# Design review: a nanobody against a HicB family protein

The target was a HicB family protein from Bacillota.

Target sequence: MISSLMEYNGYHAKVEFDQEDQIFIGLVLGINDSLNFHGESVKELTQSMHDCIDNYFDYCKKIGKEPERDFHKA

Starting nanobody, numbered sequentially rather than by an antibody scheme: ELQLVESGGGLVQAGGSLTVSCAASGETGVILRMGWSRQAPGKERELVAVISLKGRTKYADTVKGRFTISRDNAKNTLYLQMNSLKPEDTAMYYCAAVNRASDDFDYWGQGTQVTVSG

Predicted complex (target, then binder):
């Protein structure tokens, strides 16, 4: 599958299309934590990515965890 | 990592009803698709029911009209309501999930036993 990479705040995500629900799924790459987001349009998906990553930082701060970083980013 | 824990299995008389549940826990994220499979002794694992993020459902022909799959996305909990149970429904019931666009499941629970007497 050919996918475009989205970028926000130093994170990259690949985009997949789910035909059953007809939604886009974003999957954050290069970290062990499971972060994904979804949207029905590119605009919605972009906003969902930003929200997902921002919430991840908030969650990590609340539990005293250092947010994981992309292991393969140069 | 996503972890799945089934509960609610047990012994029930033929014609009876039972609800099994699956709690998903672990890392944050959207669980795209969840489902139930079952395996009886000496038989291959059988997909019983699947539910998508948006609530679209599919059922095996052997359970249509008797079983209802549902999910509570806020609690990341999956349910299977089983009515009009038959001895052939006796099996270990496994919860399954995937958080990517796939027809296959990546995560499986340890199972909960359902035994139908009669």
């Amino acid at each position: 599958m050919i996918s475009s990479l989205m970028e926000y705040n130093g994170y990259h995500a690949k985009v997949e299309f789910d035909q059953e629900d007809q939604i886009f799924i974003g999957l954050v790459l290069g970290i062990n934590d499971s972060l994904n987001f979804h949207g029905e349009s590119v605009k919605e998906l972009t906003q969902s990515m930003h929200d997902c990553i921002d919430n991840y930082f908030d969650y990590c701060k609340k539990i005293g965890k250092e947010p994981e970083r992309d292991f393969h980013k140069a | 990592e996503l972890q799945l824990v089934e509960s609610g299995g047990g012994l029930v008389q033929a014609g009876g009803s039972l609800t099994v549940s699956c709690a998903a826990s672990g890392e944050t994220g959207v669980i795209l698709r969840m489902g139930w499979s079952r395996q009886a002794p000496g038989k291959e694992r059988e997909l019983v029911a699947v539910i998508s993020l948006k609530g679209r459902t599919k059922y095996a022909d052997t359970v249509k009209g008797r079983f209802t799959i549902s999910r509570d996305n806020a609690k990341n909990t999956l349910y299977l309501q089983m009515n009009s149970l038959k001895p052939e429904d006796t099996a270990m019931y496994y919860c399954a999930a995937v958080n990517r666009a796939s027809d296959d499941f990546d995560y499986w629970g340890q199972g909960t036993q359902v035994t139908v007497s009669g």

All structures and binding effects described here were predicted by computation, and none was measured in an experiment.

## CDR2 and the acidic loop

Round 1 changed the binder's S to A at position 52, for a predicted loss. The serine had rested against target E20 and hydrogen-bonded to D21. The variant could not be placed reliably on the target, which suggested that the hydroxyl helped locate CDR2. The starting design remained the baseline.

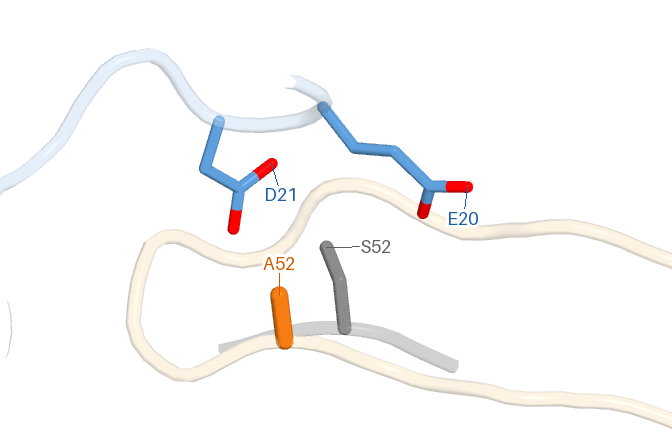
S to A at position 52 beside target E20 and D21, with the old side chain gray, the new one orange and target residues blue. Throughout, dashed lines are the polar contacts of just the one model drawn; some don't hold up in repeat predictions, and the text doesn't count them.

## CDR1, CDR3 and the target's strands

In round 2, L to V at position 32 brought a predicted gain and became the baseline. Leucine had touched target D18 and I25, whereas valine kept only I25. The smaller side chain may have fitted this hydrophobic spot without crowding the aspartate. Binder E27 also lost contact with target S34 and the like-charged D33, possibly easing repulsion.

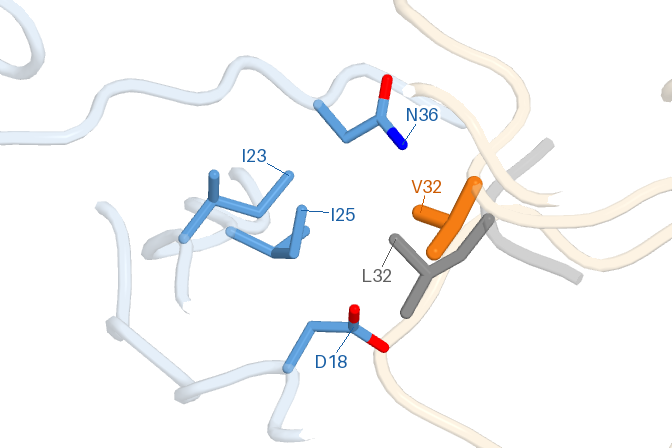
L to V at position 32, with target D18, I23, I25 and N36.

Round 3 combined T to Y at position 28, V to I at position 32 and N to R at position 99. The predicted effect was positive, and all three were carried forward. Where threonine had only grazed the target, tyrosine lay against D33, S34, L35, Y56 and Y59 and made backbone-to-backbone hydrogen bonds with S34 and N36. Isoleucine still met target I25. Arginine kept asparagine's hydrogen bonds to target S34 and N36, added others there and packed against S34. No single mutation could be credited.

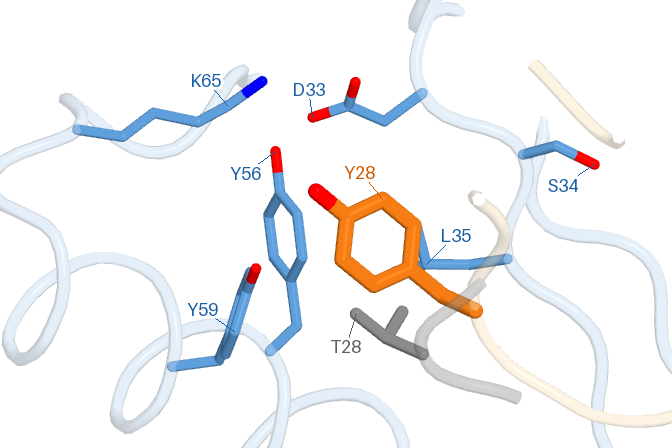
T to Y at position 28, with target D33, S34, L35, Y56, Y59 and K65.

## The acidic patch and its neighbours

Round 4 tried R to N at position 33, L to N at position 53 and R to H at position 100, with a large predicted loss. In the baseline, binder R33 formed salt bridges with target D18 and E20, L53 leaned on target H38, and R100 covered target L27. The variant had no dependable pose, leaving each mutation's share unclear.

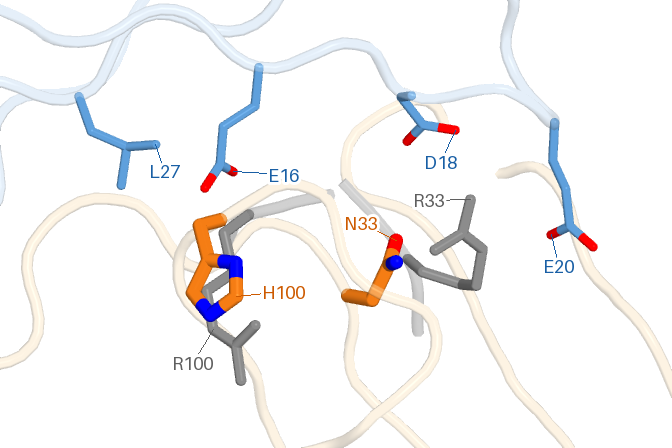
R to H at position 100 and R to N at position 33, with target E16, D18, E20 and L27.

For round 5, R to N at position 33 came with R to H at positions 56 and 99, and the predicted effect was negative. Binder N33 made no stable contact, H56 traded a salt bridge with target D21 for a hydrogen bond, and H99 gave up the hydrogen bonds to target S34. Binder Y28 also lost some contacts. The shorter, largely neutral replacements probably lacked arginine's reach and charge.

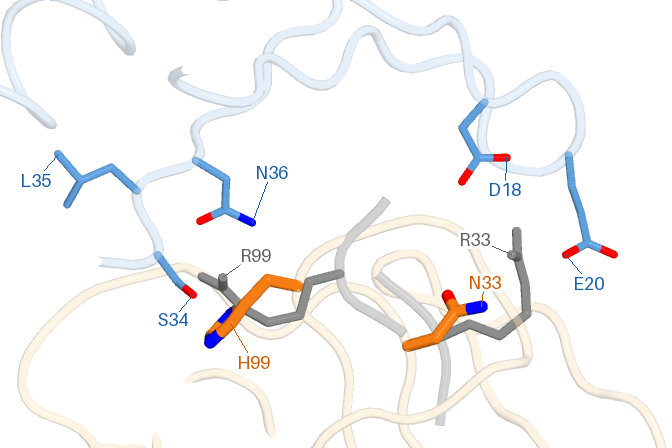
R to H at position 99 and R to N at position 33, with target D18, E20, S34, L35 and N36.

R to S at position 33, L to H at position 53 and Y to T at position 107 made up round 6, a large predicted loss. The replaced residues had supplied salt bridges to target D18 and E20, packing against H38 and a glancing touch on S34. No reliable complex emerged, though the old contacts made the first two mutations the likelier causes.

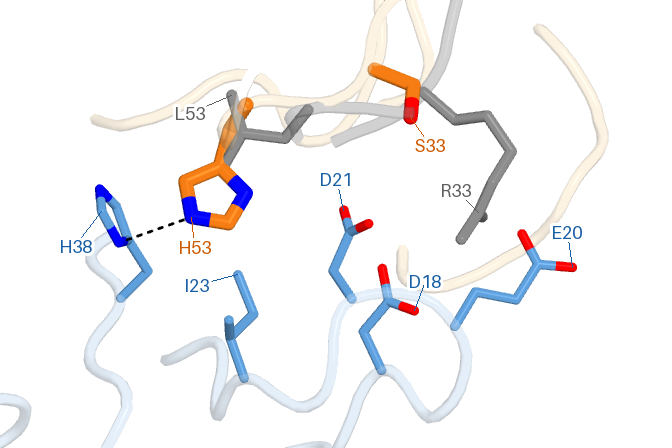
L to H at position 53 and R to S at position 33, with target D18, E20, D21, I23 and H38.

Round 7 changed only K to M at position 58, and the predicted effect was strongly negative. Lysine had just brushed target E20, and methionine held no lasting contact. Elsewhere, binder Y28 lost contacts with target S34 and N36, and S52 with target E20, while V30 and K54 gained packing against target N36 and I23, respectively. These shifts did not readily explain so large a loss, but removing a positive charge near an acidic loop may have contributed.

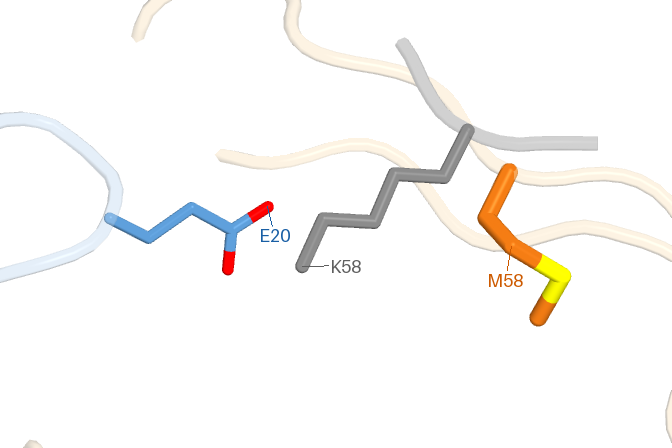
K to M at position 58, with target E20.

In round 8, L to N at position 53 alone produced a large predicted loss. Leucine had packed against target H38 while its backbone hydrogen-bonded to D21. With asparagine, the binder's placement became uncertain, suggesting a need for leucine's nonpolar bulk. This mutation could have accounted for round 4, although that did not show its companions there to be harmless.

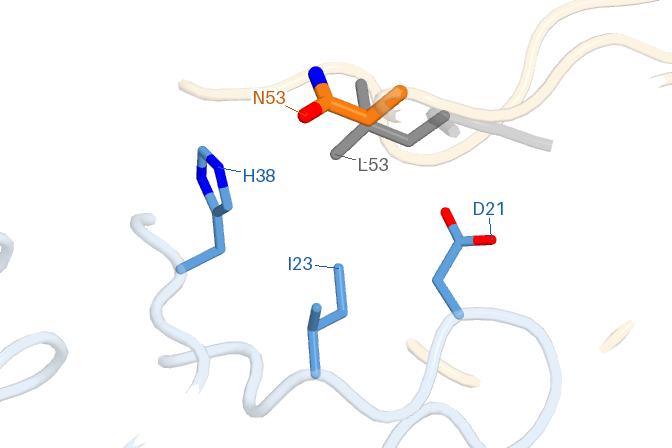
L to N at position 53, with target D21, I23 and H38.

Round 9 introduced S to D at position 52, R to S at position 56 and R to Q at position 100. The predicted loss was large. Binder S52 and R56 had held target E20 and D21, and R100 had touched target L27. There was no trustworthy pose to inspect, but adding a carboxylate and removing an arginine beside those acids plausibly caused repulsion.

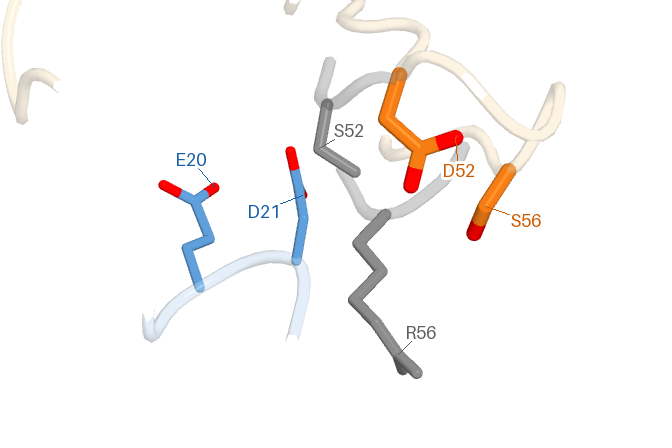
S to D at position 52 and R to S at position 56, with target E20 and D21.

## The target's S34 to H38 stretch and acidic loop

In round 10, V to Y at position 30, R to W at position 33 and K to R at position 58 had a strongly negative predicted effect. Valine had sat against target H38 with a backbone hydrogen bond to N36, while binder R33 paired with target D18 and E20, and K58 skimmed E20. The variant found no convincing placement, perhaps because of aromatic bulk and the missing charge at position 33.

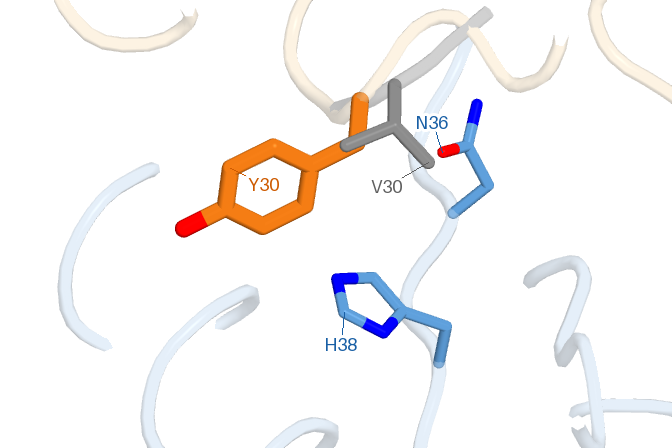
V to Y at position 30, with target N36 and H38.

Round 11 made V to D at position 30, R to Y at position 56 and R to Q at position 99, giving a predicted loss. Aspartate added hydrogen bonds to target H38 and packing against F37, and binder K58 gained a salt bridge with target E20. However, tyrosine lost the salt bridge to target D21, and glutamine kept only its backbone bond to N36. The new contacts apparently did not make up for those lost.

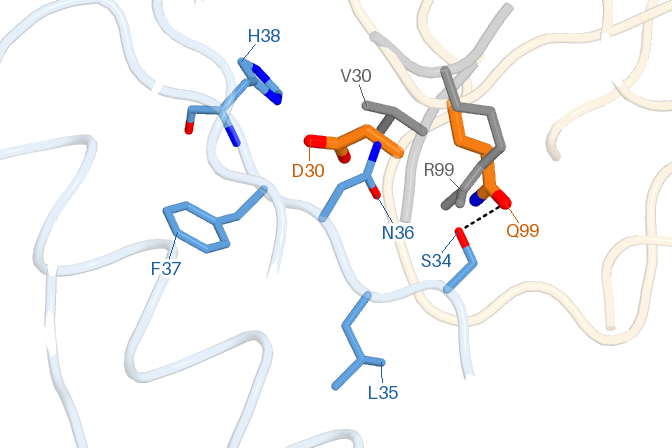
R to Q at position 99 and V to D at position 30, with target S34 through H38.

With I to V at position 32, R to K at position 33 and R to Q at position 99, round 12 returned a predicted loss. Valine still touched target I25, but lysine paired with E20 without D18, and glutamine retained only part of arginine's network at S34 and N36. As in round 11, binder Y28 lost its backbone bond to target N36, and S52 its packing against target E20. The round 3 design remained the baseline.

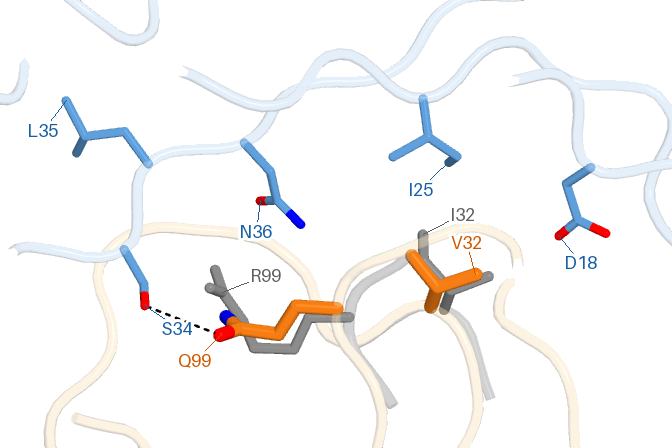
R to Q at position 99 and I to V at position 32, with target D18, I25, S34, L35 and N36.

Round 13 combined Y to T at position 28, I to V at position 32 and S to T at position 52, a predicted gain that became the baseline. The tyrosine's contacts vanished, while valine kept target I25. Binder T52 preserved the hydrogen bond to target D21 and added packing against it, and V30 gained packing against target N36 and F37. Binder R33 lost its bridge to target E20, and E27 again lay near the like-charged target D33. A closer fit at positions 30 and 52 may have outweighed these costs, but the mutations were not tested separately.

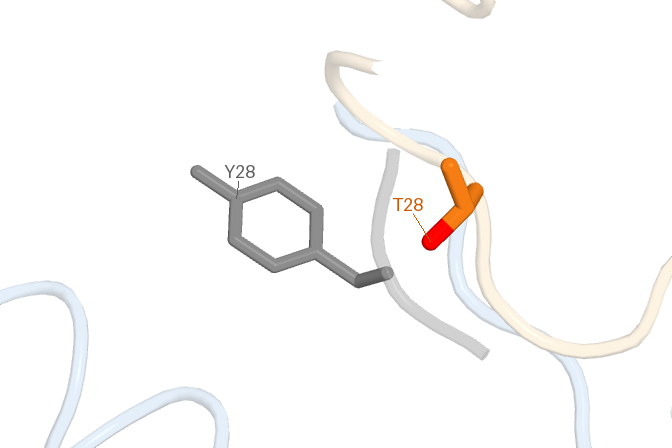
Y to T at position 28, with the old binder laid onto the new pose and no target residue near enough to draw.

In round 14, R to D at position 33, T to V at position 52 and R to Q at position 56 led to a large predicted loss. The arginines had formed salt bridges with target D18 and D21, and threonine had hydrogen-bonded to D21. The pose became unreliable, plausibly because the acidic patch now faced a reversed charge, a neutralised one and no hydroxyl at position 52.

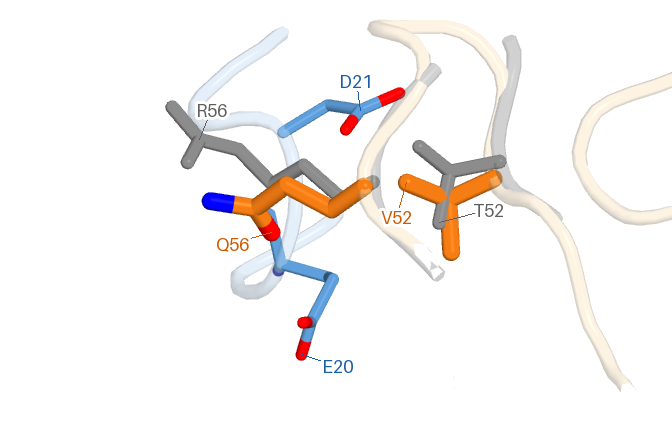
T to V at position 52 and R to Q at position 56, laid onto the earlier design's pose, with target E20 and D21.

Round 15 tried E to R at position 27, V to N at position 98 and R to N at position 99, and the predicted effect was strongly negative. Binder R27 turned a like-charge pairing with target D33 into a salt bridge. Yet N99 engaged target S34 and N36 less fully, V30 lost packing against target N36 and F37, and A101 against target E16. Position 98 made no stable target contact with either residue, so any effect there was probably indirect.

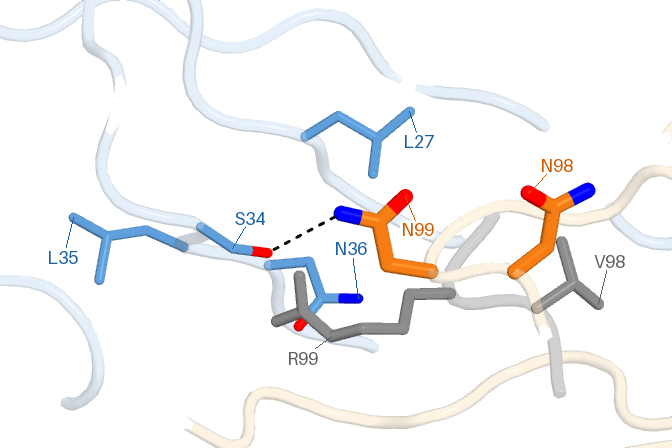
R to N at position 99 and V to N at position 98, with target L27, S34, L35 and N36.

V to G at position 30, the sole mutation of round 16, caused a large predicted loss. Valine had nestled against target N36, F37 and H38, and the glycine variant could not be positioned with confidence. Removing the side chain likely cost that packing and loosened the backbone that bonded to N36.

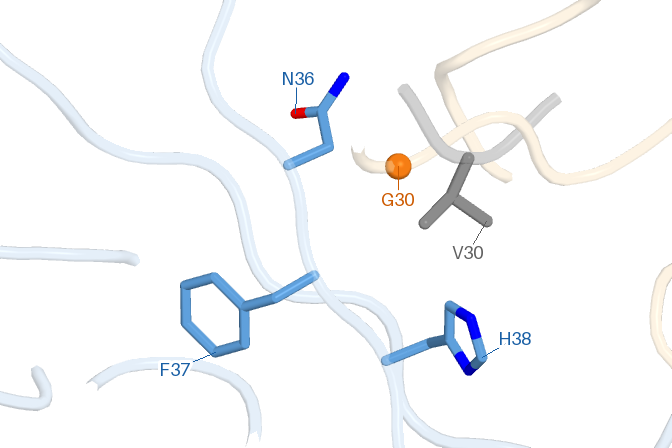
V to G at position 30, with target N36, F37 and H38.

## The rim near target E20 and S34

Round 17 changed K to R at position 58 with essentially no predicted change, so the baseline stayed. Lysine had no persistent contact, whereas arginine formed a salt bridge with target E20, as binder R33 now did too. Binder D103 also came near that glutamate, and repulsion may have offset the benefit. Taken with round 7, this suggested that positive charge mattered more here than a particular contact.

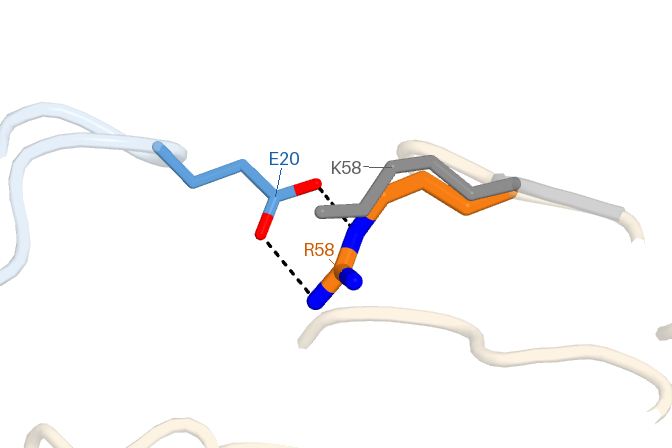
K to R at position 58, with target E20.

Round 18 brought together G to Q at position 29, R to H at position 56 and R to Q at position 99, for a predicted loss. Glycine had scarcely reached target N36, while binder Q29 hydrogen-bonded to the target backbone at S34 and N36 and packed against S34 and L35. Binder H56, however, lost the salt bridge to target D21, and Q99 kept only its backbone bond to target N36. Those losses probably outweighed the additions.

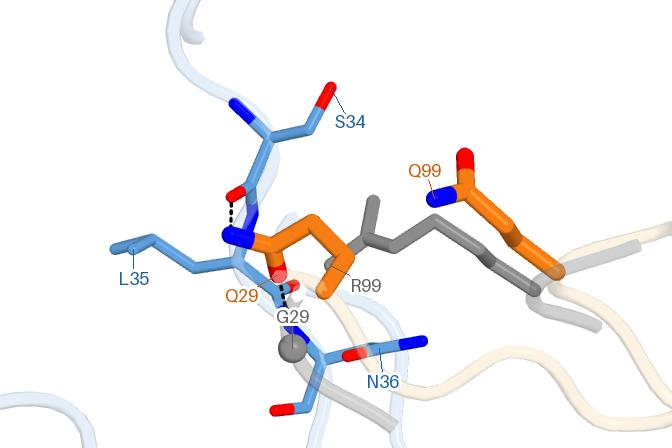
R to Q at position 99 and G to Q at position 29, with target S34, L35 and N36.

## The interface as a whole

The best design came from round 13. It carried L to V at position 32, S to T at position 52 and N to R at position 99. Its predicted gain over the start was large, and its interface was modelled with moderate confidence.

Final sequence: ELQLVESGGGLVQAGGSLTVSCAASGETGVIVRMGWSRQAPGKERELVAVITLKGRTKYADTVKGRFTISRDNAKNTLYLQMNSLKPEDTAMYYCAAVRRASDDFDYWGQGTQVTVSG

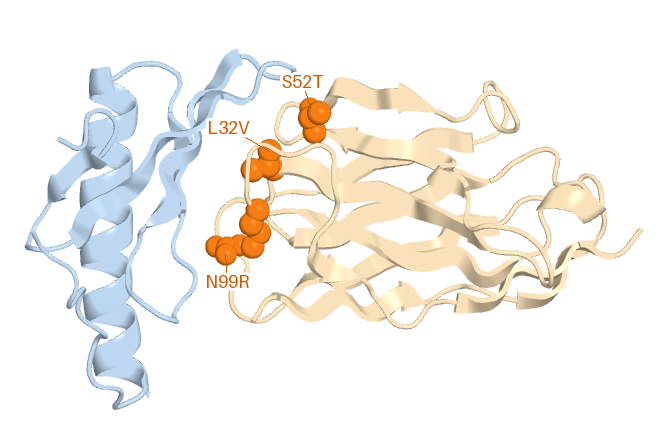
The whole final complex, with the target pale blue, the binder pale orange and side chains that differ from the start as orange spheres.

Opposite target D18, E20 and D21, the predictions favored arginine at binder positions 33 and 56, a small hydroxyl-bearing residue at 52, and lysine or arginine at 58. Along target S34 to H38, they favored valine at 30, leucine at 53 and a long hydrogen-bond donor, arginine, at 99. The evidence for arginine at 33, 56 and 99 came only from combined mutations. Against target I25, valine at 32 was preferred to leucine. Binder K54, R100 and A101 also contributed contacts, with target E40, L27 and E16 respectively, but were never varied alone.

The predictions disfavored removing positive charge or adding acids near the acidic patch, dropping the hydroxyl at 52, making 53 polar, or stripping the side chain from 30. They favored keeping this compact packing and charge pairing over trading it for new contacts at the rim.